Interviewer: The target is a DUF1902 domain-containing protein from Pseudomonadota: MLRIFYMDDCEWWIGDATEAEMIAAFQDEYGEREGMEDEVYALSDDLLDSTPFYYDENDLSLTRTFREQLALEDHNDPTPRLFAGTEW

The starting nanobody, numbered sequentially, is: QVQLQESGGGLVQAGGSLRLSCAASGYIFSFSANGWYRQAPGKEREFVAAIGIGGRTKYADSVKGRFTISRDNAKNTVYLQMNSLKPEDTAVYYCAARVIGPSRPPYWGQGTQVTVSS

Predicted structure:
Amino acid sequence: MLRIFYMDDCEWWIGDATEAEMIAAFQDEYGEREGMEDEVYALSDDLLDSTPFYYDENDLSLTRTFREQLALEDHNDPTPRLFAGTEW
Amino acid sequence: QVQLQESGGGLVQAGGSLRLSCAASGYIFSFSANGWYRQAPGKEREFVAAIGIGGRTKYADSVKGRFTISRDNAKNTVYLQMNSLKPEDTAVYYCAARVIGPSRPPYWGQGTQVTVSS
């Protein structure tokens, strides 16, 4: 089952994977970082329902919740990958 | 409609200080990352500082130790405290915002001029 994970304060990832597998995939992409086990977590139901996803770059009054956006993802692809971010 | 409005720019002597402000509206400020970029005449726009949703900060090497980014969620405002200013800090400073979503370019303010004289 696909889940959304907080990876750091600028990226959320999605995957059908354990926290350890999510961390490994993130580190393969960006390089090893200490202490991720203490920071990375799967989002609770409350956070899925309260975190806005700005899906329309031309109208920021339009949002989905993370739960609503998760429903639109490819649930046949379990691969850990970027879901949302504010990356610099 | 996203609006980012910078203020606090001006003319200052080398070694001086300025504090830039950026008032934000049109999105949920607490669910955004914010930053400052600058552009000197004839140069590309370059990264200066950013503050993430969780409050983590990043700085360009050229400003580290002299500039401090901060934010006040109650006022929907991002600040850049600039100390020990140098002539090479002369540029138009732009406030930038990224909201939670797919990868996309930042939203930009109009810019405020900072001029540091020797």

Designer: Every structure and binding effect here is computed, not measured.

Interviewer: The first mutant combines p.Gly54Asp in CDR2 and p.Tyr107Asp in CDR3. Gly54's backbone hydrogen-bonds to target Asp9, while Tyr107 touches target Leu60 and bonds to Glu57's backbone. Does it bind more or less avidly?

Designer: Far less avidly, the prediction suggests, and no reliable pose emerges. Both edits bring negative charge toward acidic target residues, so either could be responsible.

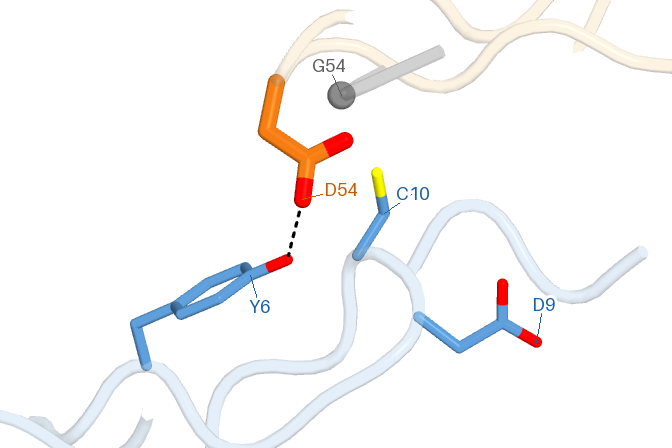
The p.Gly54Asp site near target Tyr6, Asp9 and Cys10, with old side chains gray, new ones orange and target residues blue. Dashes in these pictures mark polar contacts in a single prediction; only those that persist from model to model count as bonds in the text.

Interviewer: In CDR3, p.Pro105Thr replaces a proline with no consistent target contact. Is the effect on affinity positive, negative or null?

Designer: Strongly negative in the model, which cannot place the binder confidently. Contacts don't explain this; perhaps proline's rigid ring shapes the loop.

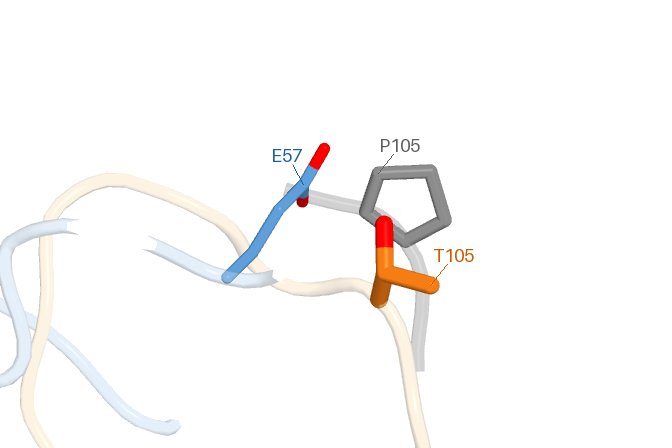
The p.Pro105Thr edit with target Glu57.

Interviewer: In CDR2, Ile53 rests on target Trp12, beside Gly54's bond to target Asp9. Would p.Ile53Tyr with p.Gly54Ile hold more firmly?

Designer: No, less firmly, as predicted. Tyr53 still meets Trp12, Ile54 touches Asp9, and both bond to Asp9 through the backbone, so the contacts leave the decline unexplained.

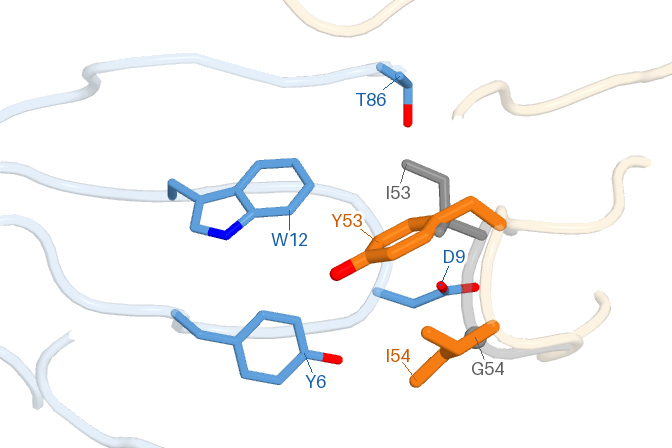
The p.Ile53Tyr and p.Gly54Ile edits with target Tyr6, Asp9, Trp12 and Thr86.

Interviewer: In CDR3, Arg98 lies against target Thr86, Glu87 and Trp88, bonding to Glu87's backbone, and Pro106 touches Trp88. Does p.Arg98Thr with p.Pro106Leu improve binding?

Designer: Yes, predicted binding improves, and this mutant becomes the parent. Thr98 keeps arginine's contacts, Leu106 reaches both Glu87 and Trp88, and the binder's framework Tyr37 gains a hydrogen bond to Trp88. The pair may fit the target's tail more snugly, though neither edit can be credited alone.

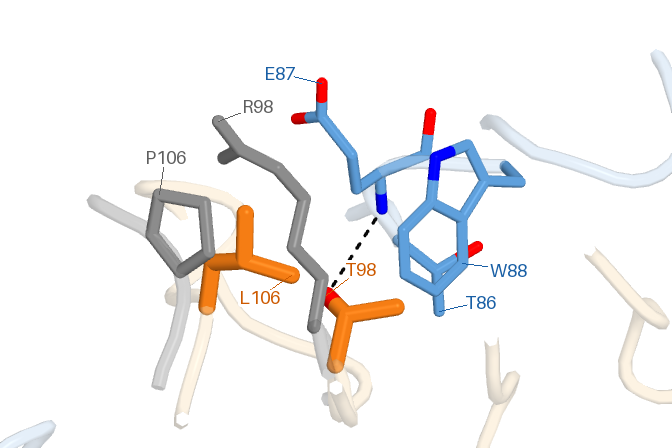
The p.Arg98Thr and p.Pro106Leu edits with target Thr86, Glu87 and Trp88.

Interviewer: The parent's CDR3 Arg104 forms a salt bridge with target Glu11, hydrogen-bonds to Tyr30 and touches Gly85 and Thr86. Does binding rise after p.Arg104Tyr?

Designer: No, computed binding falls. Tyrosine lies along target Gly85, Thr86 and Glu87, but binder Thr98 and Leu106 lose Glu87. A neutral ring cannot replace the salt bridge, which probably matters.

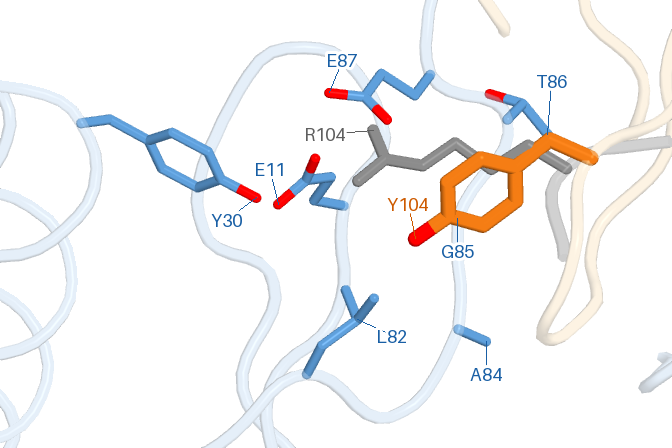
The p.Arg104Tyr edit with target Glu11, Tyr30 and Gly85 through Glu87.

Interviewer: CDR2 Arg56 forms a salt bridge with target Asp9, and CDR3 Pro102 sits against target Phe53. Does p.Arg56Lys with p.Pro102Tyr make the association less stable?

Designer: Yes, much less stable by prediction, with no dependable pose. Lysine keeps the charge, so tyrosine's bulk is a suspect, but the edits cannot be separated.

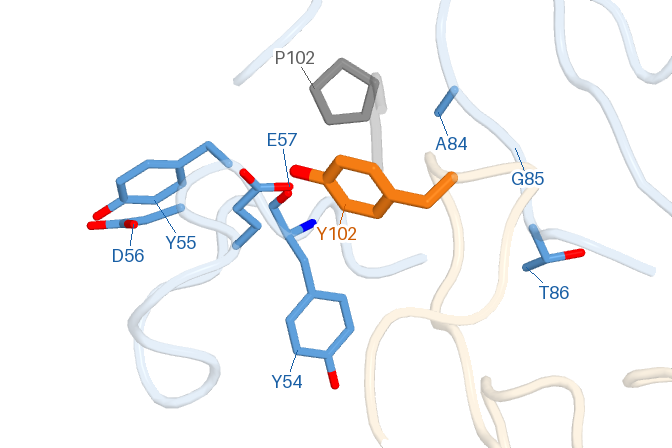
The p.Pro102Tyr edit, overlaid on the parent's pose, near target Tyr54, Glu57 and Gly85.

Interviewer: Back to binder Arg104, the partner of target Glu11. After p.Arg104Gly, is binding more or less avid?

Designer: Less avid, the model suggests. Glycine only grazes target Gly85 and Glu87, and binder Tyr27 and Tyr37 also lose contacts. Both replacements remove the positive charge, supporting a role for the salt bridge.

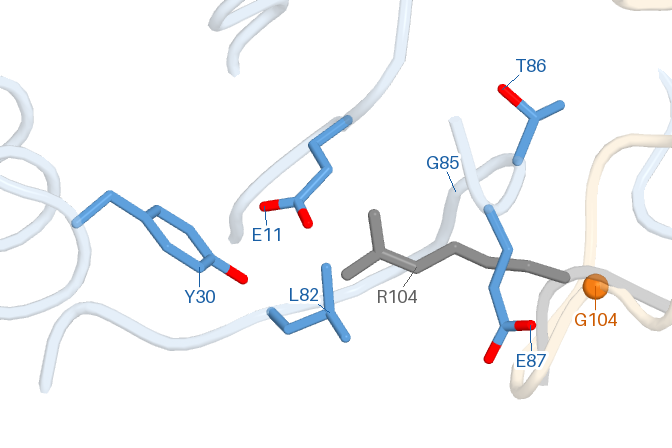
The p.Arg104Gly edit with target Glu11, Tyr30, Gly85 and Glu87.

Interviewer: Binder Pro102 touches target Phe53. What effect does p.Pro102Arg have on affinity?

Designer: A positive one, as computed, so this is the new parent. Arginine keeps Phe53 and adds a salt bridge to target Glu73 and a hydrogen bond to Phe83's backbone. Its long, charged side chain apparently reaches partners that proline cannot.

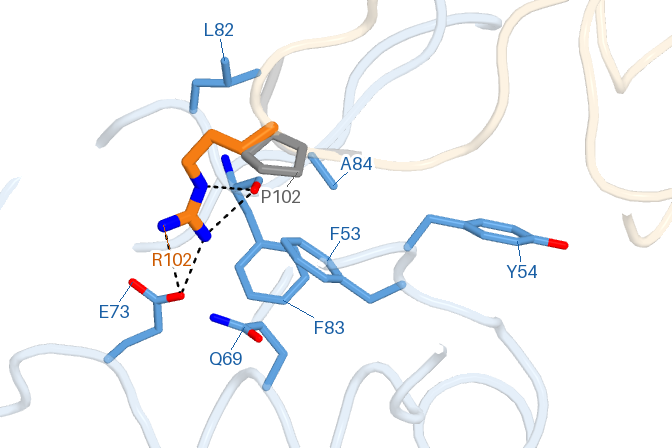
The p.Pro102Arg edit with target Phe53, Glu73 and Phe83.

Interviewer: In this parent, Arg56 touches target Asp9 without a salt bridge and lies near target Arg33. Would p.Arg56Ser hold more firmly?

Designer: Yes, a firmer hold is predicted, and the edit joins the parent. Serine hydrogen-bonds to Asp9 through both side chain and backbone. It probably also relieves repulsion from Arg33.

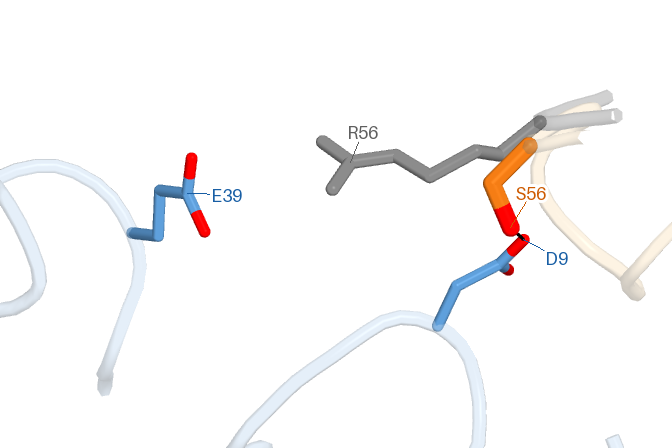
The p.Arg56Ser edit with target Asp9 and Glu39.

Interviewer: CDR1 Gly26 brushes target Leu60, and CDR3 Ser103 hydrogen-bonds to target Glu57. Does p.Gly26Tyr with p.Ser103Arg improve binding?

Designer: No, modelled binding is far worse. Neither new residue finds a lasting partner, binder Tyr27 leaves Leu60, and binder Ile28 loses target Pro52 and its bond to Tyr54. Either larger side chain might displace CDR1.

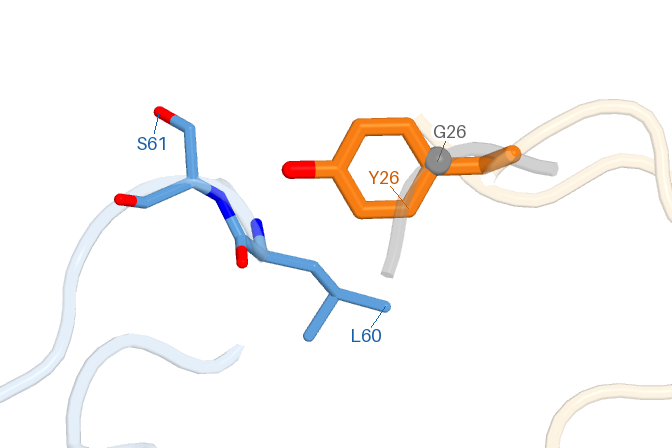
The p.Gly26Tyr edit with target Leu60 and Ser61.

Interviewer: Binder Gly54 still bonds to target Asp9. Does binding rise with p.Gly54Asp alone?

Designer: No, it is predicted to fall. The aspartate only skims target Tyr6 and Cys10. Its backbone bond to Asp9 goes, as does binder Ser56's, and binder Ile53 leaves target Trp12. Repulsion between the two aspartates is the likely cause.

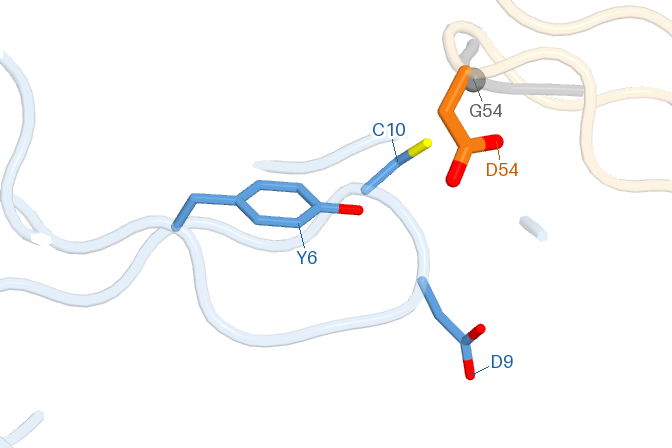
The p.Gly54Asp edit with target Tyr6, Asp9 and Cys10.

Interviewer: CDR2 Ala50 rests on target Trp88, which CDR3 Ala97 scarcely reaches. Does p.Ala50Phe with p.Ala97Ser destabilize the association?

Designer: Yes, greatly, in the prediction. Phe50 touches Trp88 and target Cys10, and Ser97 remains marginal, but binder Thr98 loses target Glu87. The ring may crowd the target's tail, although serine could contribute.

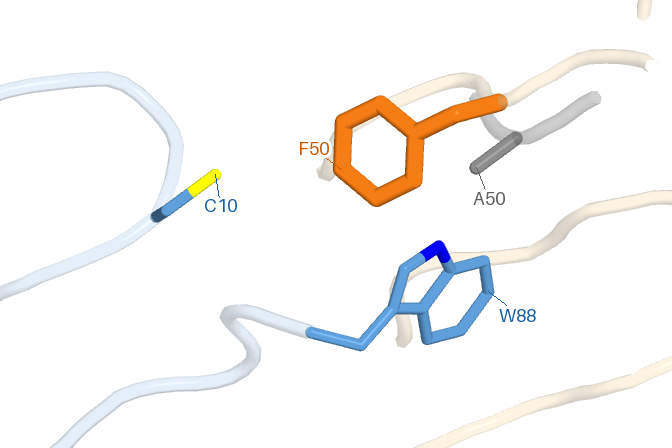
The p.Ala50Phe edit with target Cys10 and Trp88.

Interviewer: And p.Gly54Ala, at the binder's backbone bond to target Asp9? More or less avid?

Designer: Apparently neither; predicted binding looks unchanged, and the parent keeps glycine. Alanine preserves the bond and touches Asp9, so a small neutral side chain seems tolerable.

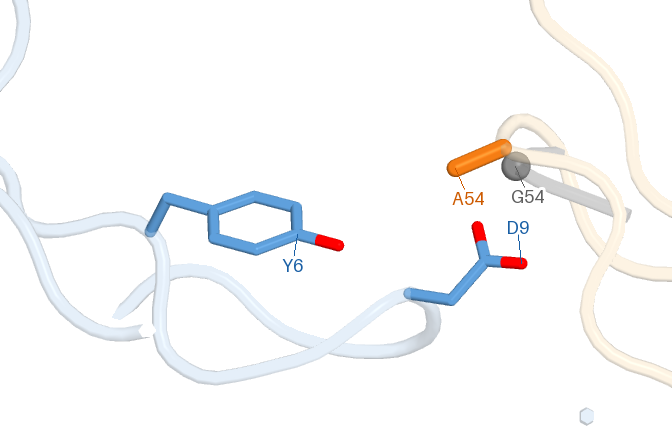
The p.Gly54Ala edit with target Tyr6 and Asp9.

Interviewer: The parent's Pro105 now lies against target Glu57. What is the effect of p.Pro105Leu?

Designer: Negative for computed affinity. Leucine still touches Glu57, but binder Ser103 loses its hydrogen bond there, and Arg104 loses one to target Thr86's backbone. Together with the threonine result, this suggests proline holds its neighbors in position.

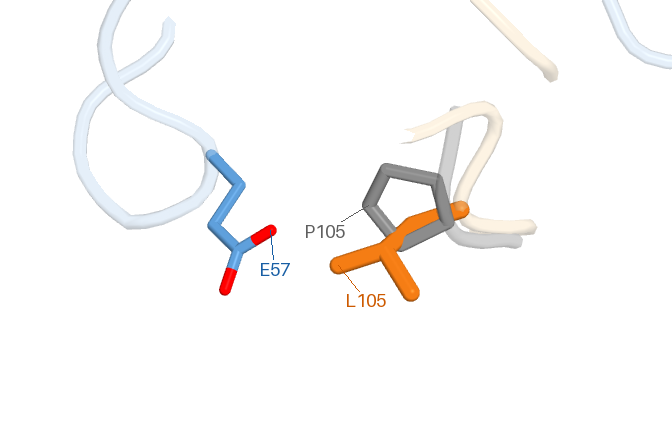
The p.Pro105Leu edit with target Glu57.

Interviewer: CDR1 Tyr27 nestles against target Tyr54 and Leu60, and binder Ala50 against target Trp88. Would p.Tyr27Arg with p.Ala50Leu hold more firmly?

Designer: No, far less firmly, the model says. Arg27 finds no stable contact, and binder Ile28 loses its bond to Tyr54. Leu50 touches Trp88, but binder Tyr37 no longer bonds to it. Both the lost aromatic packing and the added bulk could be costly.

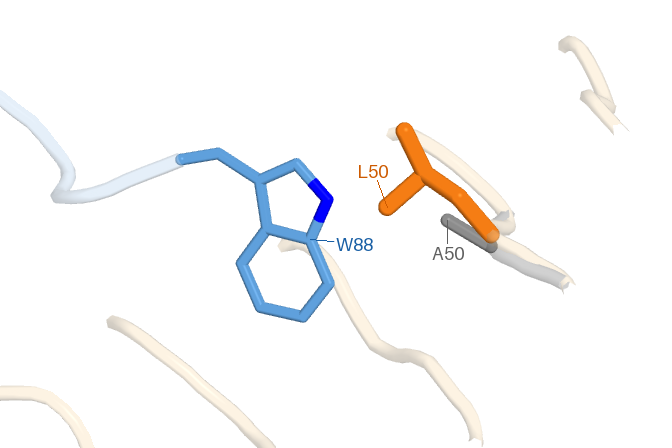
The p.Ala50Leu edit beside target Trp88, with the parent overlaid on the mutant's pose.

Interviewer: CDR3 Val99 also touches target Tyr54 and Leu60. Does p.Val99Asn improve binding?

Designer: No, predicted binding is much worse. Asparagine keeps Tyr54 but loses Leu60, and binder Ser103's bond to target Glu57 disappears. A polar amide probably suits this hydrophobic patch poorly.

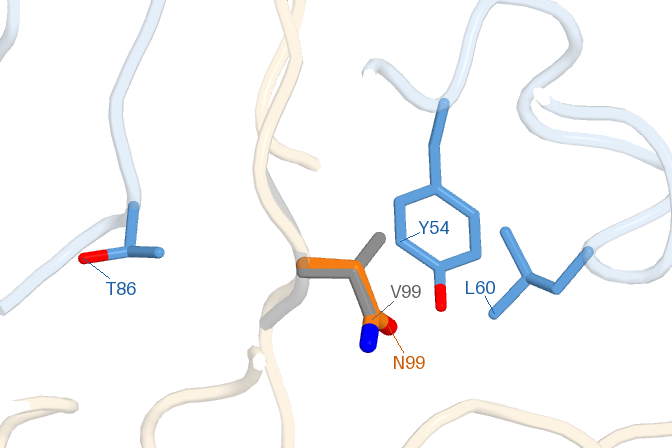
The p.Val99Asn edit with target Tyr54, Leu60 and Thr86.

Interviewer: Binder Arg102 engages target Phe53, Glu73 and Phe83. Does binding rise with the reversion p.Arg102Pro?

Designer: No, it falls in the model. Proline retains only Phe53, and binder Arg104 loses its bond to target Thr86. That reinforces the inference that arginine's polar contacts help.

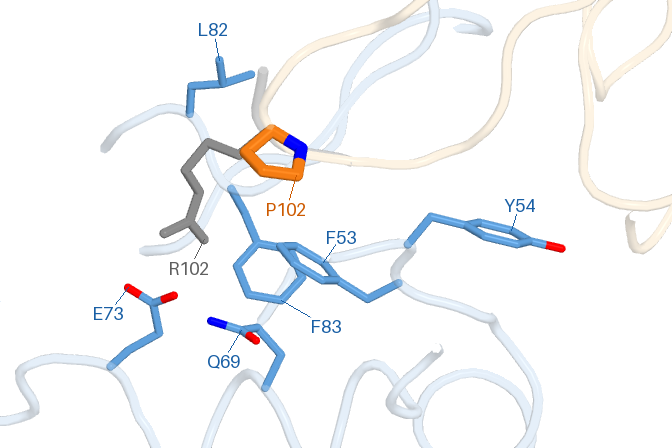
The p.Arg102Pro edit with target Phe53, Glu73 and Phe83.

Interviewer: Which design is best overall?

Designer: The parent carrying p.Arg56Ser, p.Arg98Thr, p.Pro102Arg and p.Pro106Leu, with a confidently modelled interface and far better predicted binding than the start: QVQLQESGGGLVQAGGSLRLSCAASGYIFSFSANGWYRQAPGKEREFVAAIGIGGSTKYADSVKGRFTISRDNAKNTVYLQMNSLKPEDTAVYYCAATVIGRSRPLYWGQGTQVTVSS

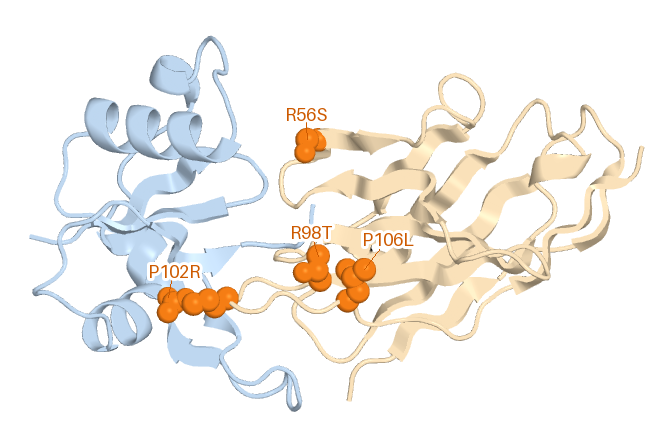
The final complex, with the target pale blue, the binder pale orange and changed side chains as orange spheres.

Interviewer: What does this target want from a binder?

Designer: The predictions favor hydrophobic side chains against its Tyr54 and Leu60, supplied by binder Tyr27 and Val99. Binder Ile100 covers target Trp12 and Phe66 and, with Gly101, makes backbone bonds to the target, though neither position is varied here. Around target Trp88, the favored arrangement is binder Tyr37, a small Ala50, and Thr98 paired with Leu106.

Charge seems to help where it has a partner: binder Arg102 with target Glu73, and binder Arg104 with target Glu11. Beside target Asp9, the predictions prefer binder glycine or alanine at 54 and serine at 56, while binder Ser103 and Pro105 meet target Glu57. They disfavor aspartate at binder position 54, positive charge near target Arg33, a polar residue at binder position 99 and replacing Pro105. Extra bulk at binder positions 26, 50 and 103 also looks risky, though that evidence comes only from paired edits.